User: The target is a DUF4398 domain-containing protein from Oxalobacteraceae, possibly just one domain of it. What site does this 88-residue minibinder face?

Target: MLTTSDVSNLVKLETEYHAAVEHRSAAREVANSADFQFRATLEVCEHAINLQRALEKNRFHEAEEAYTPAHRMLMNMQYKARDLYRHADEAYKDAHTAAEKSFYAVKEARVSATSGAPQTHSGTDEILLKDIS

Starting binder: ELSLVEAAEGLAAVLAADGFPLRVRREDDGRRVEVYRLLDLVLRVEIEDDEDDDRRRVRLTITNEEEGETVTLEASEPLTEEQRRRLR

Modelled complex:
């Protein structure tokens, strides 16, 4: 039989777990958006290189002077997008680790609170495991 | 090997993909201007077909809004037969 203290502790831990899952989901969306932008900068740079080649083929060698700053601007943008993605991906992984830690805290508290109780853990554990994926 | 026009159109297609917030498209009698934003950069692609010179001109303007730096790349090539038909 759960005590009032046991119920209060479980509610607190479950609330913290759901918040960690929501944070992880938000971090995932940020990482996905940053990944998309980084991949787009790779394609932009590839097409810009093709444009440079067309300029060179048509005897516009003075365009090399104009291309160098354009290349620098595009490469700096690509590096910035890459760094933003790497930071967002790391934040997602940290959020996932925090959610996983919170999941096991809830699981441990349920085991402690229900020592000797009927086996109701499998139903609750399945719900929590599905949320942690 | 891509032509100048194919490279410019490929760039415009990538920039028109979902997730790019600034897009202006204007087309008027053989001139097309599209403006996109990717991170700190604003990219302006201008394509102009000139029947008198029998050429397609392409201009790519790259502006860094944070630093105020602007660079322009320009090129042209002869119109294809299909492009001539579209102008008529």
């Amino acid at each position: 039989m759960l005590t009032t203290s046991d119920v209060s502790n479980l509610v607190k831990l479950e609330t913290e777990y759901h918040a960690a899952v929501e944070h992880r989901s938000a971090a995932r969306e940020v990482a996905n958006s940053a990944d998309f932008q980084f991949r787009a900068t790779l394609e932009v740079c590839e097409h810009a290189i093709n444009l440079q080649r067309a300029l060179e083929k048509n005897r516009f060698h003075e365009a090399e002077e104009a291309y160098t700053p354009a290349h620098r601007m595009l490469m700096n943008m690509q590096y910035k997008a890459r760094d933003l993605y790497r930071h967002a991906d790391e934040a997602y992984k940290d959020a996932h680790t925090a959610a996983e830690k919170s999941f096991y805290a809830v699981k441990e508290a349920r085991v402690s609170a229900t020592s000797g109780a009927p086996q109701t853990h499998s139903g609750t554990d399945e719900i929590l495991l599905k949320d942690i994926s | 090997e891509l032509s100048l026009v194919e490279a410019a159109e490929g760039l415009a297609a990538v920039l028109a993909a979902d997730g790019f917030p600034l897009r202006v498209r204007r087309e008027d009698d053989g001139r097309r201007v599209e403006v996109y934003r990717l991170l700190d950069l604003v990219l302006r692609v201008e394509i102009e077909d000139d029947e008198d010179d029998d050429r397609r001109r392409v201009r790519l303007t790259i502006t860094n809004e944070e630093e105020g730096e602007t660079v322009t790349l320009e090129a042209s090539e002869p119109l294809t037969e299909e492009q001539r038909r579209r102008l008529r």

Advisor: A mostly helical surface, with nonpolar target residues such as F36, V44, L51, A70, M73 and M77 alongside charged E43, K57, R72 and K80. The binder covers it with its first helix, several strands and nearby loops. All structures and binding outcomes here are computed predictions, with no experiment behind them.

User: Call the best design so far the parent sequence. In what direction, if any, does the binder swap L43W move binding?

Advisor: Downward, by prediction. Binder L43, on strand 3, only grazes target L74, and with tryptophan there the binder has no reliable placement. The large ring may not fit, though no trustworthy contacts confirm that.

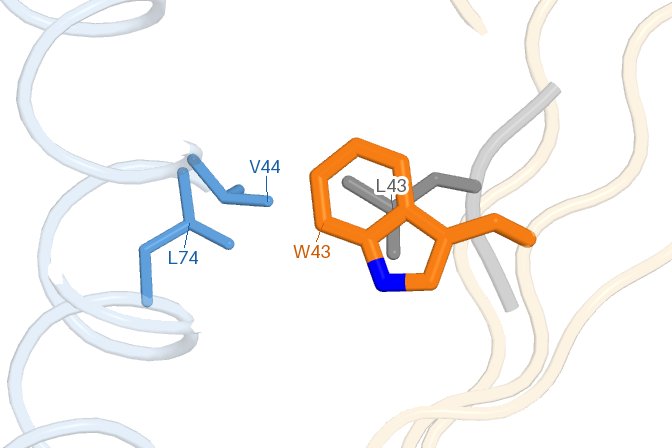
L43W near target V44 and L74, with the old side chain gray, the new one orange and target residues blue. The close-ups each come from a single predicted structure, whose polar contacts are dashed; the text follows the consensus of the predictions, so the two can differ.

User: If we introduce I47R, should we expect the binder to improve?

Advisor: No, expect no meaningful change. Neither isoleucine nor arginine at this strand 3 position keeps in contact with the target, which probably explains why the charge is tolerated. The parent sequence keeps I47.

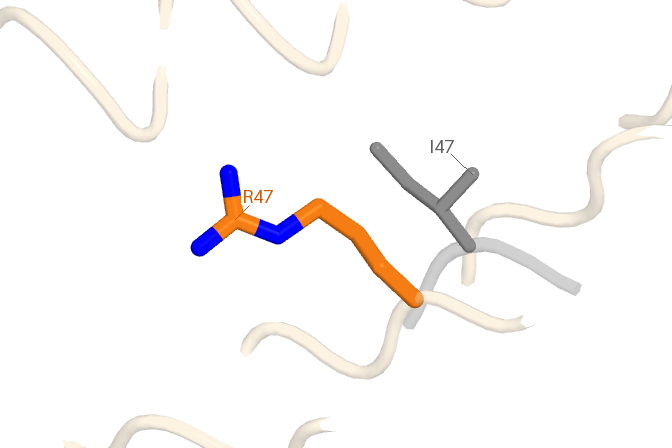
I47R, with no target residue near enough to draw.

User: Is V71I good or bad news for binding?

Advisor: Bad news: predicted binding suffers. Binder V71, on strand 5, nestles against target P69, A70 and M73. Isoleucine adds just one carbon, yet the design's position on the target becomes uncertain. That suggests a close fit, and valine stays.

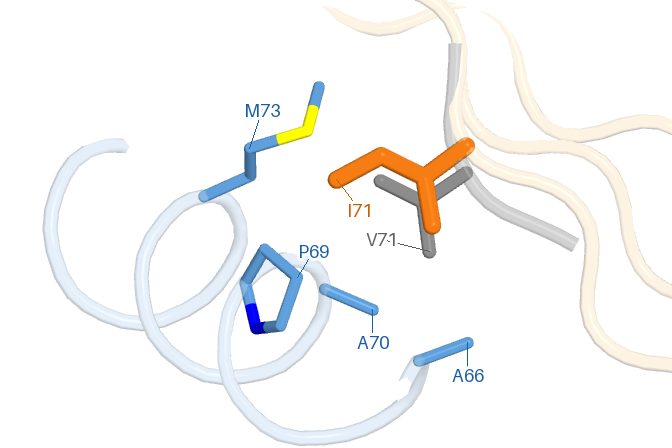
V71I beside target A66, P69, A70 and M73.

User: Sort E1I/E69Y into a bin: stronger binder, weaker binder or no change.

Advisor: Weaker binder, as modelled. In the parent sequence, loop residue E1 forms a salt bridge with target K57, while E69 on strand 5 pairs with target R72 and touches M73. Neither replacement carries a charge, and no dependable bound arrangement emerges. Losing the charge pairs may matter, but neither swap can be blamed alone. Both are dropped.

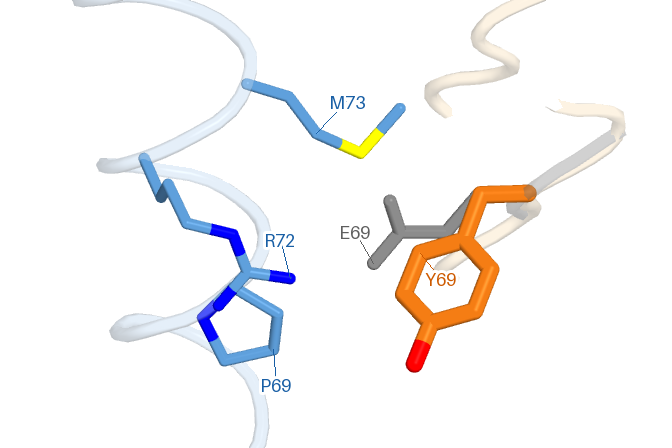
E69Y laid onto the earlier design's pose, with target P69, R72 and M73.

User: Tag the E1D/D18A design as better, worse or a tie.

Advisor: Better, in the prediction, and it becomes the parent sequence. On helix 1, binder D18 hardly reaches target F36, whereas A18 rests against target A40, a contact binder F20 gives up. The shorter D1 only brushes target K57, losing the salt bridge. Removing a carboxylate from beside a nonpolar patch plausibly helps, though this design doesn't separate the swaps.

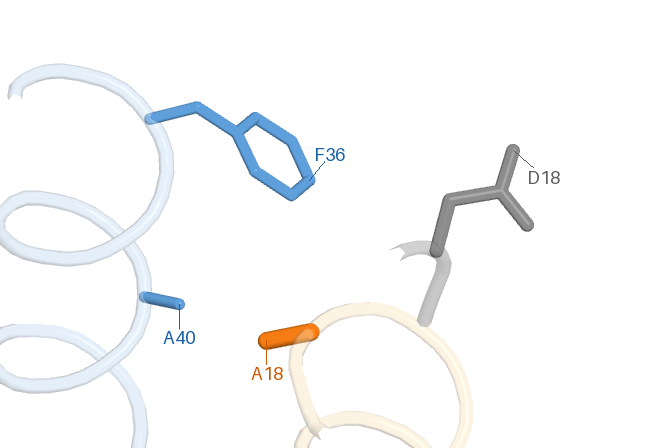
D18A with target F36 and A40, the old binder laid onto the new pose.

User: With A17Y, would you call the result a stronger or weaker binder?

Advisor: Stronger, as predicted, so it carries forward. Binder A17 on helix 1 scarcely meets target F36, while tyrosine lies against it. Contact between the aromatic side chains may account for the gain, even as binder L15 loses its contact with target V44.

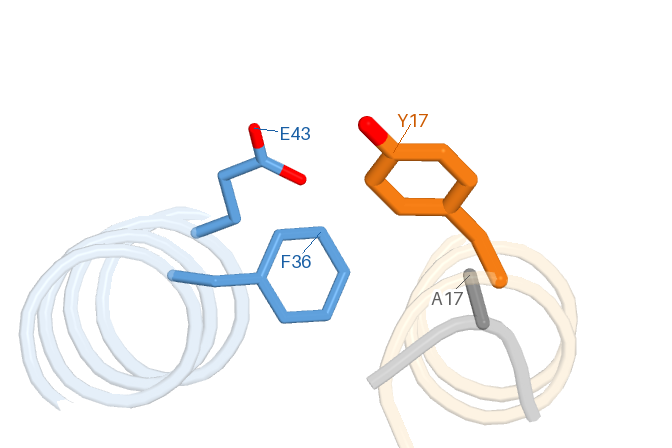
A17Y beside target F36 and E43.

User: Which way, if any, does L73I move binding?

Advisor: Upward, by prediction, and I73 joins the parent sequence. On strand 5, leucine contacts target A66, Y67 and A70. Isoleucine keeps both alanines and trades Y67 for target L55 and A63. Branching nearer the backbone may suit this nonpolar patch. Elsewhere, binder D1 gains a salt bridge with target K57, and binder Y17 a hydrogen bond to target E43.

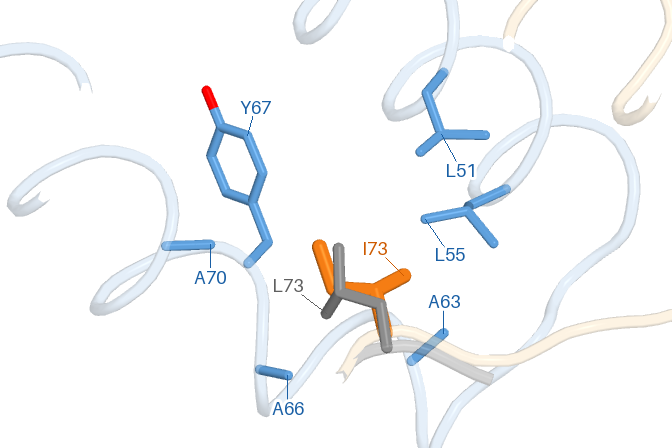
L73I among target L51, L55, A63, A66, Y67 and A70.

User: Should we expect an improvement from L2F/L60E?

Advisor: No, expect a steep decline. Binder L2, in the opening loop, leans on target N50, and L60 on strand 4 meets target L51. After the swaps, the binder cannot be placed with confidence. Burying glutamate against a leucine is a likely cost, although the bulkier F2 may contribute. Both binder leucines stay.

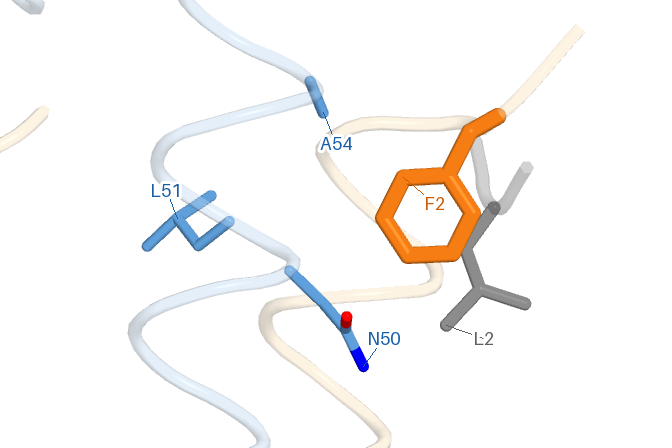
L2F near target N50, L51 and A54.

User: Real talk, what kind of news is A75S?

Advisor: Bad news: modelled binding falls, so alanine stays. Binder A75 on strand 5 sits against target F60. Serine loses that contact and only skims target L55. Its hydroxyl is probably a poor match for these nonpolar neighbors.

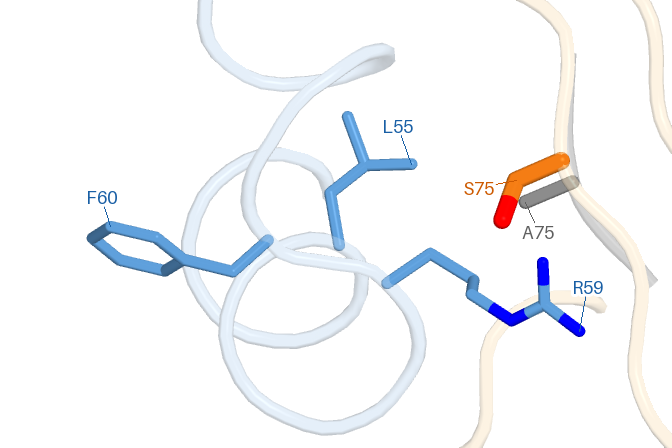
A75S with target L55, R59 and F60.

User: Which bin takes I62M/V71W: stronger, weaker or no change?

Advisor: Weaker, by a large predicted margin, and neither swap is kept. On strand 4, M62 touches target A70, M73 and L74, just as I62 does. Binder W71 gains a hydrogen bond to the backbone of target A66 but loses valine's packing against A66 and M73. Binder I73 also leaves target A66, and the polar links from binder D1 and Y17 vanish, though L15 regains target V44. Crowding by tryptophan would fit the V71I result, but methionine may share the blame.

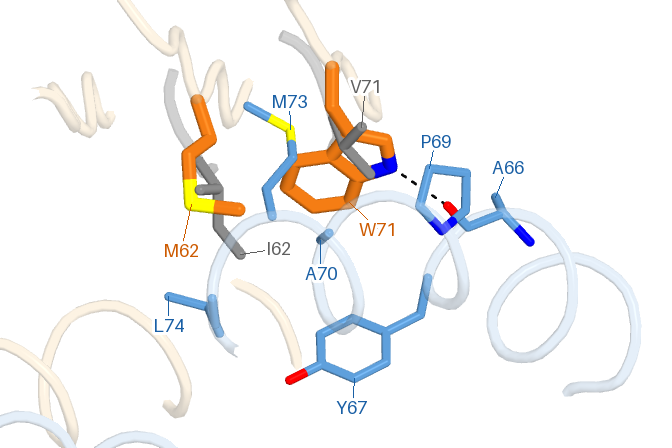
I62M/V71W with target A66, Y67, P69, A70, M73 and L74.

User: Better, worse or tie for Y17A?

Advisor: A predicted tie, so the parent sequence keeps Y17. Alanine gives up the hydrogen bond to target E43 and most contact with target F36, and binder D1 loses its bridge to target K57. The contacts don't explain why this costs nothing when A17Y helps earlier. The parent sequence now has I73, so the tyrosine's value may depend on context.

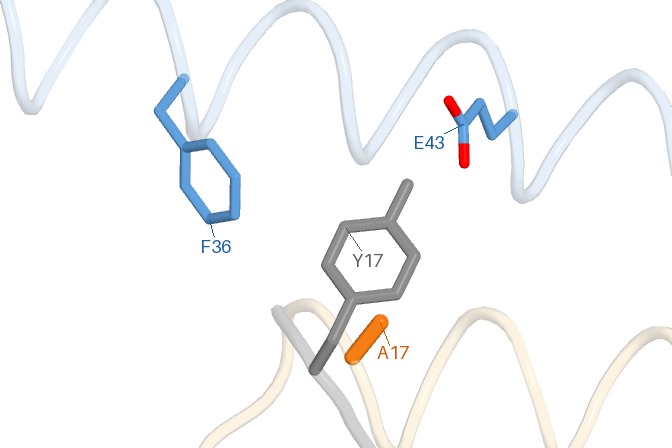
Y17A beside target F36 and E43.

User: Would you call the D1E design stronger or weaker?

Advisor: Neither; predicted binding is comparable, and D1 stays. Aspartate pairs with target K57, while glutamate finds no lasting partner. This terminal salt bridge therefore seems dispensable, which hints that D18A is the useful half of E1D/D18A.

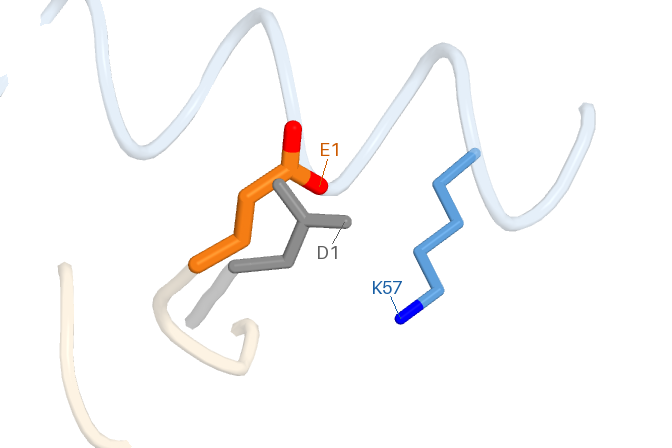
D1E near target K57.

User: In what direction, if any, does A7Q/L39F shift binding?

Advisor: Downward, in the prediction, so both are dropped. On helix 1, Q7 retains alanine's contacts with target N50 and L51 and adds a hydrogen bond to H47. Loop residue F39 retains leucine's contacts with target Q37, M77 and A81 and adds T41 and L84. Binder L4 and D40 also pick up target L51 and K80, respectively. However, binder L2 leaves target N50, Y17 loses its bond to target E43, and I73 leaves target L55. The added bulk may shift the binder, so local gains come at a cost elsewhere.

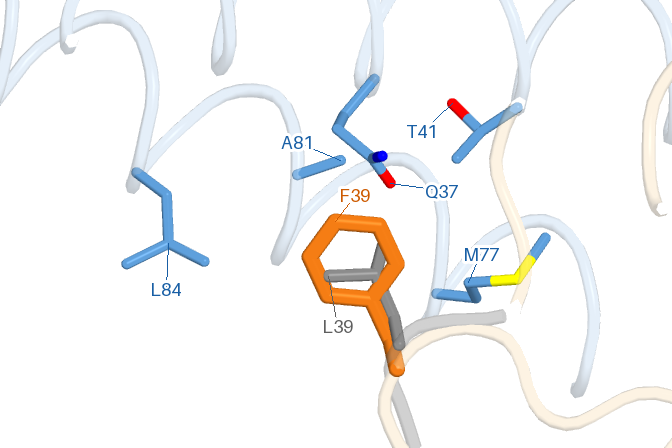
L39F among target Q37, T41, M77, A81 and L84.

User: If we introduce L38R, should the binder improve?

Advisor: No, expect a large decline, and leucine stays. Binder L38 on strand 2 lies against target M77, whereas arginine meets target Q37, which binder L39 loses. The bond from binder Y17 to target E43 also goes. New contacts appear, including binder F20 on target M77 and a salt bridge from binder E66 to target K80, but don't compensate. A charge is probably costly on this hydrophobic stretch.

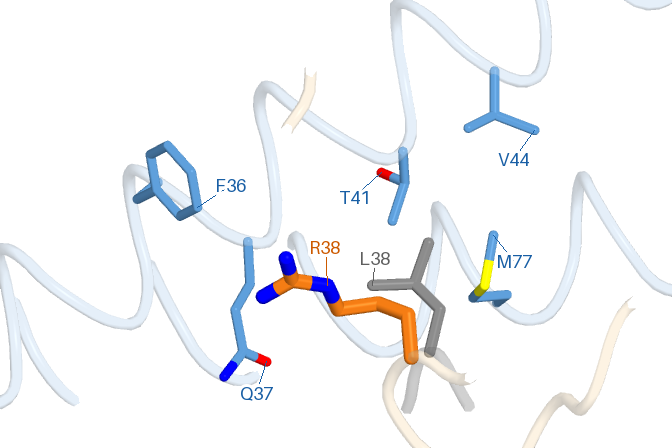
L38R with target F36, Q37, T41, V44 and M77.

User: Is V14R/Y17S good, bad or neutral news?

Advisor: Bad news for predicted binding, and the parent sequence stands. Binder V14 on helix 1 contacts target E43, V44 and H47. Arginine adds a salt bridge with E43 but loses V44, which binder L15 picks up. Binder S17 loses tyrosine's hydrogen bond and hardly reaches target F36. Since Y17A is neutral, R14 is the likelier cause, though serine isn't tested alone.

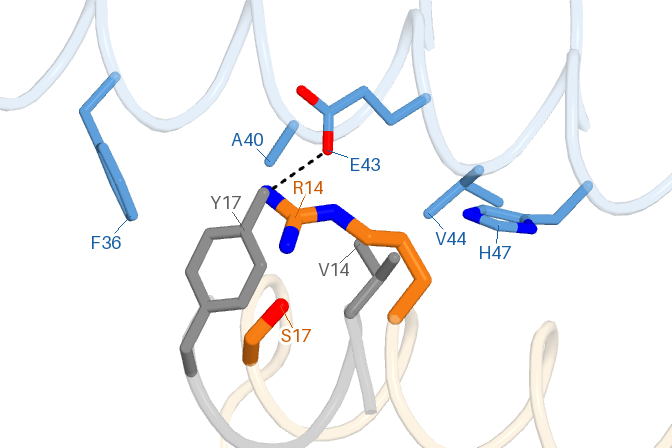
V14R/Y17S with target F36, A40, E43, V44 and H47.

User: Sort V58F: stronger binder, weaker binder or no change.

Advisor: No change is predicted, so V58 stays. Valine on strand 4 has no persistent target contact, while phenylalanine reaches target L51. Binder A7 and L60 already touch that leucine, so further coverage may add little.

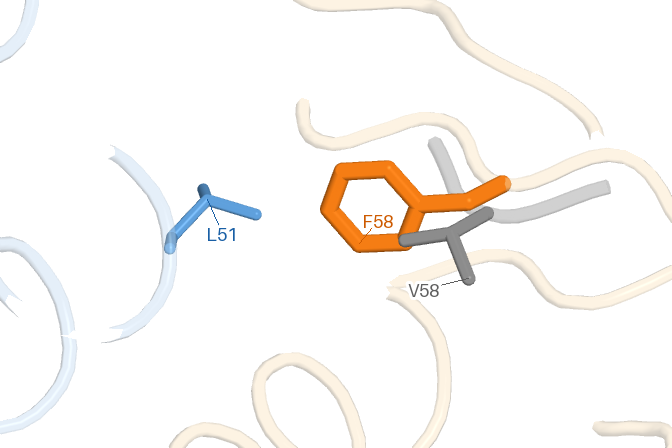
V58F beside target L51.

User: Which design ranks best overall?

Advisor: The one carrying E1D/A17Y/D18A/L73I. It is predicted to bind far better than the start, with a confidently modelled interface.

Final binder: DLSLVEAAEGLAAVLAYAGFPLRVRREDDGRRVEVYRLLDLVLRVEIEDDEDDDRRRVRLTITNEEEGETVTIEASEPLTEEQRRRLR

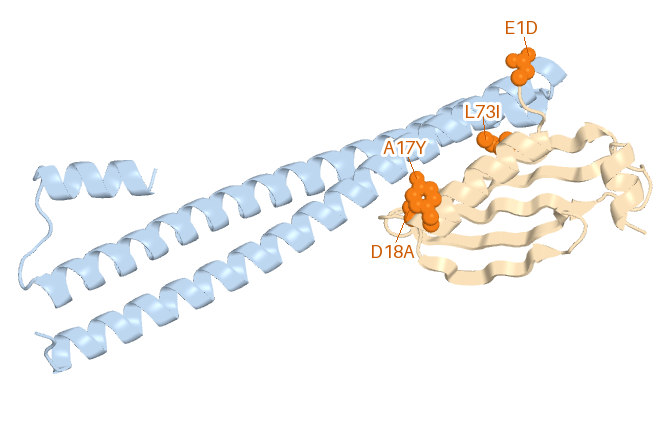
The whole final complex, with the target pale blue, the binder pale orange and side chains that differ from the start as orange spheres.

User: What does this target want from a binder?

Advisor: The predictions favor closely fitted nonpolar side chains. On binder strand 5, that means valine at 71 against target P69, A70 and M73, isoleucine at 73 reaching target L55 and A63, and alanine at 75 on target F60. Binder L38, L39, L41 and I62 cover the region around target M73, L74 and M77, while binder L60 meets target L51.

On helix 1, binder A7, L11 and V14 follow the target from E43 to L51. Alanine appears to suit binder position 18, near target F36, and tyrosine at 17 helps in one background but is optional in another. Binder E69 pairs with target R72, though its worth isn't isolated, and either acidic residue serves at position 1.

The predictions disfavor arginine at binder position 38, serine at 75, and extra bulk at 43 or 71. Paired swaps also cast doubt on charge at 14 or 60 and on enlarging 7 and 39 together. An added hydrogen bond or salt bridge is not expected to make up for disturbed nonpolar packing.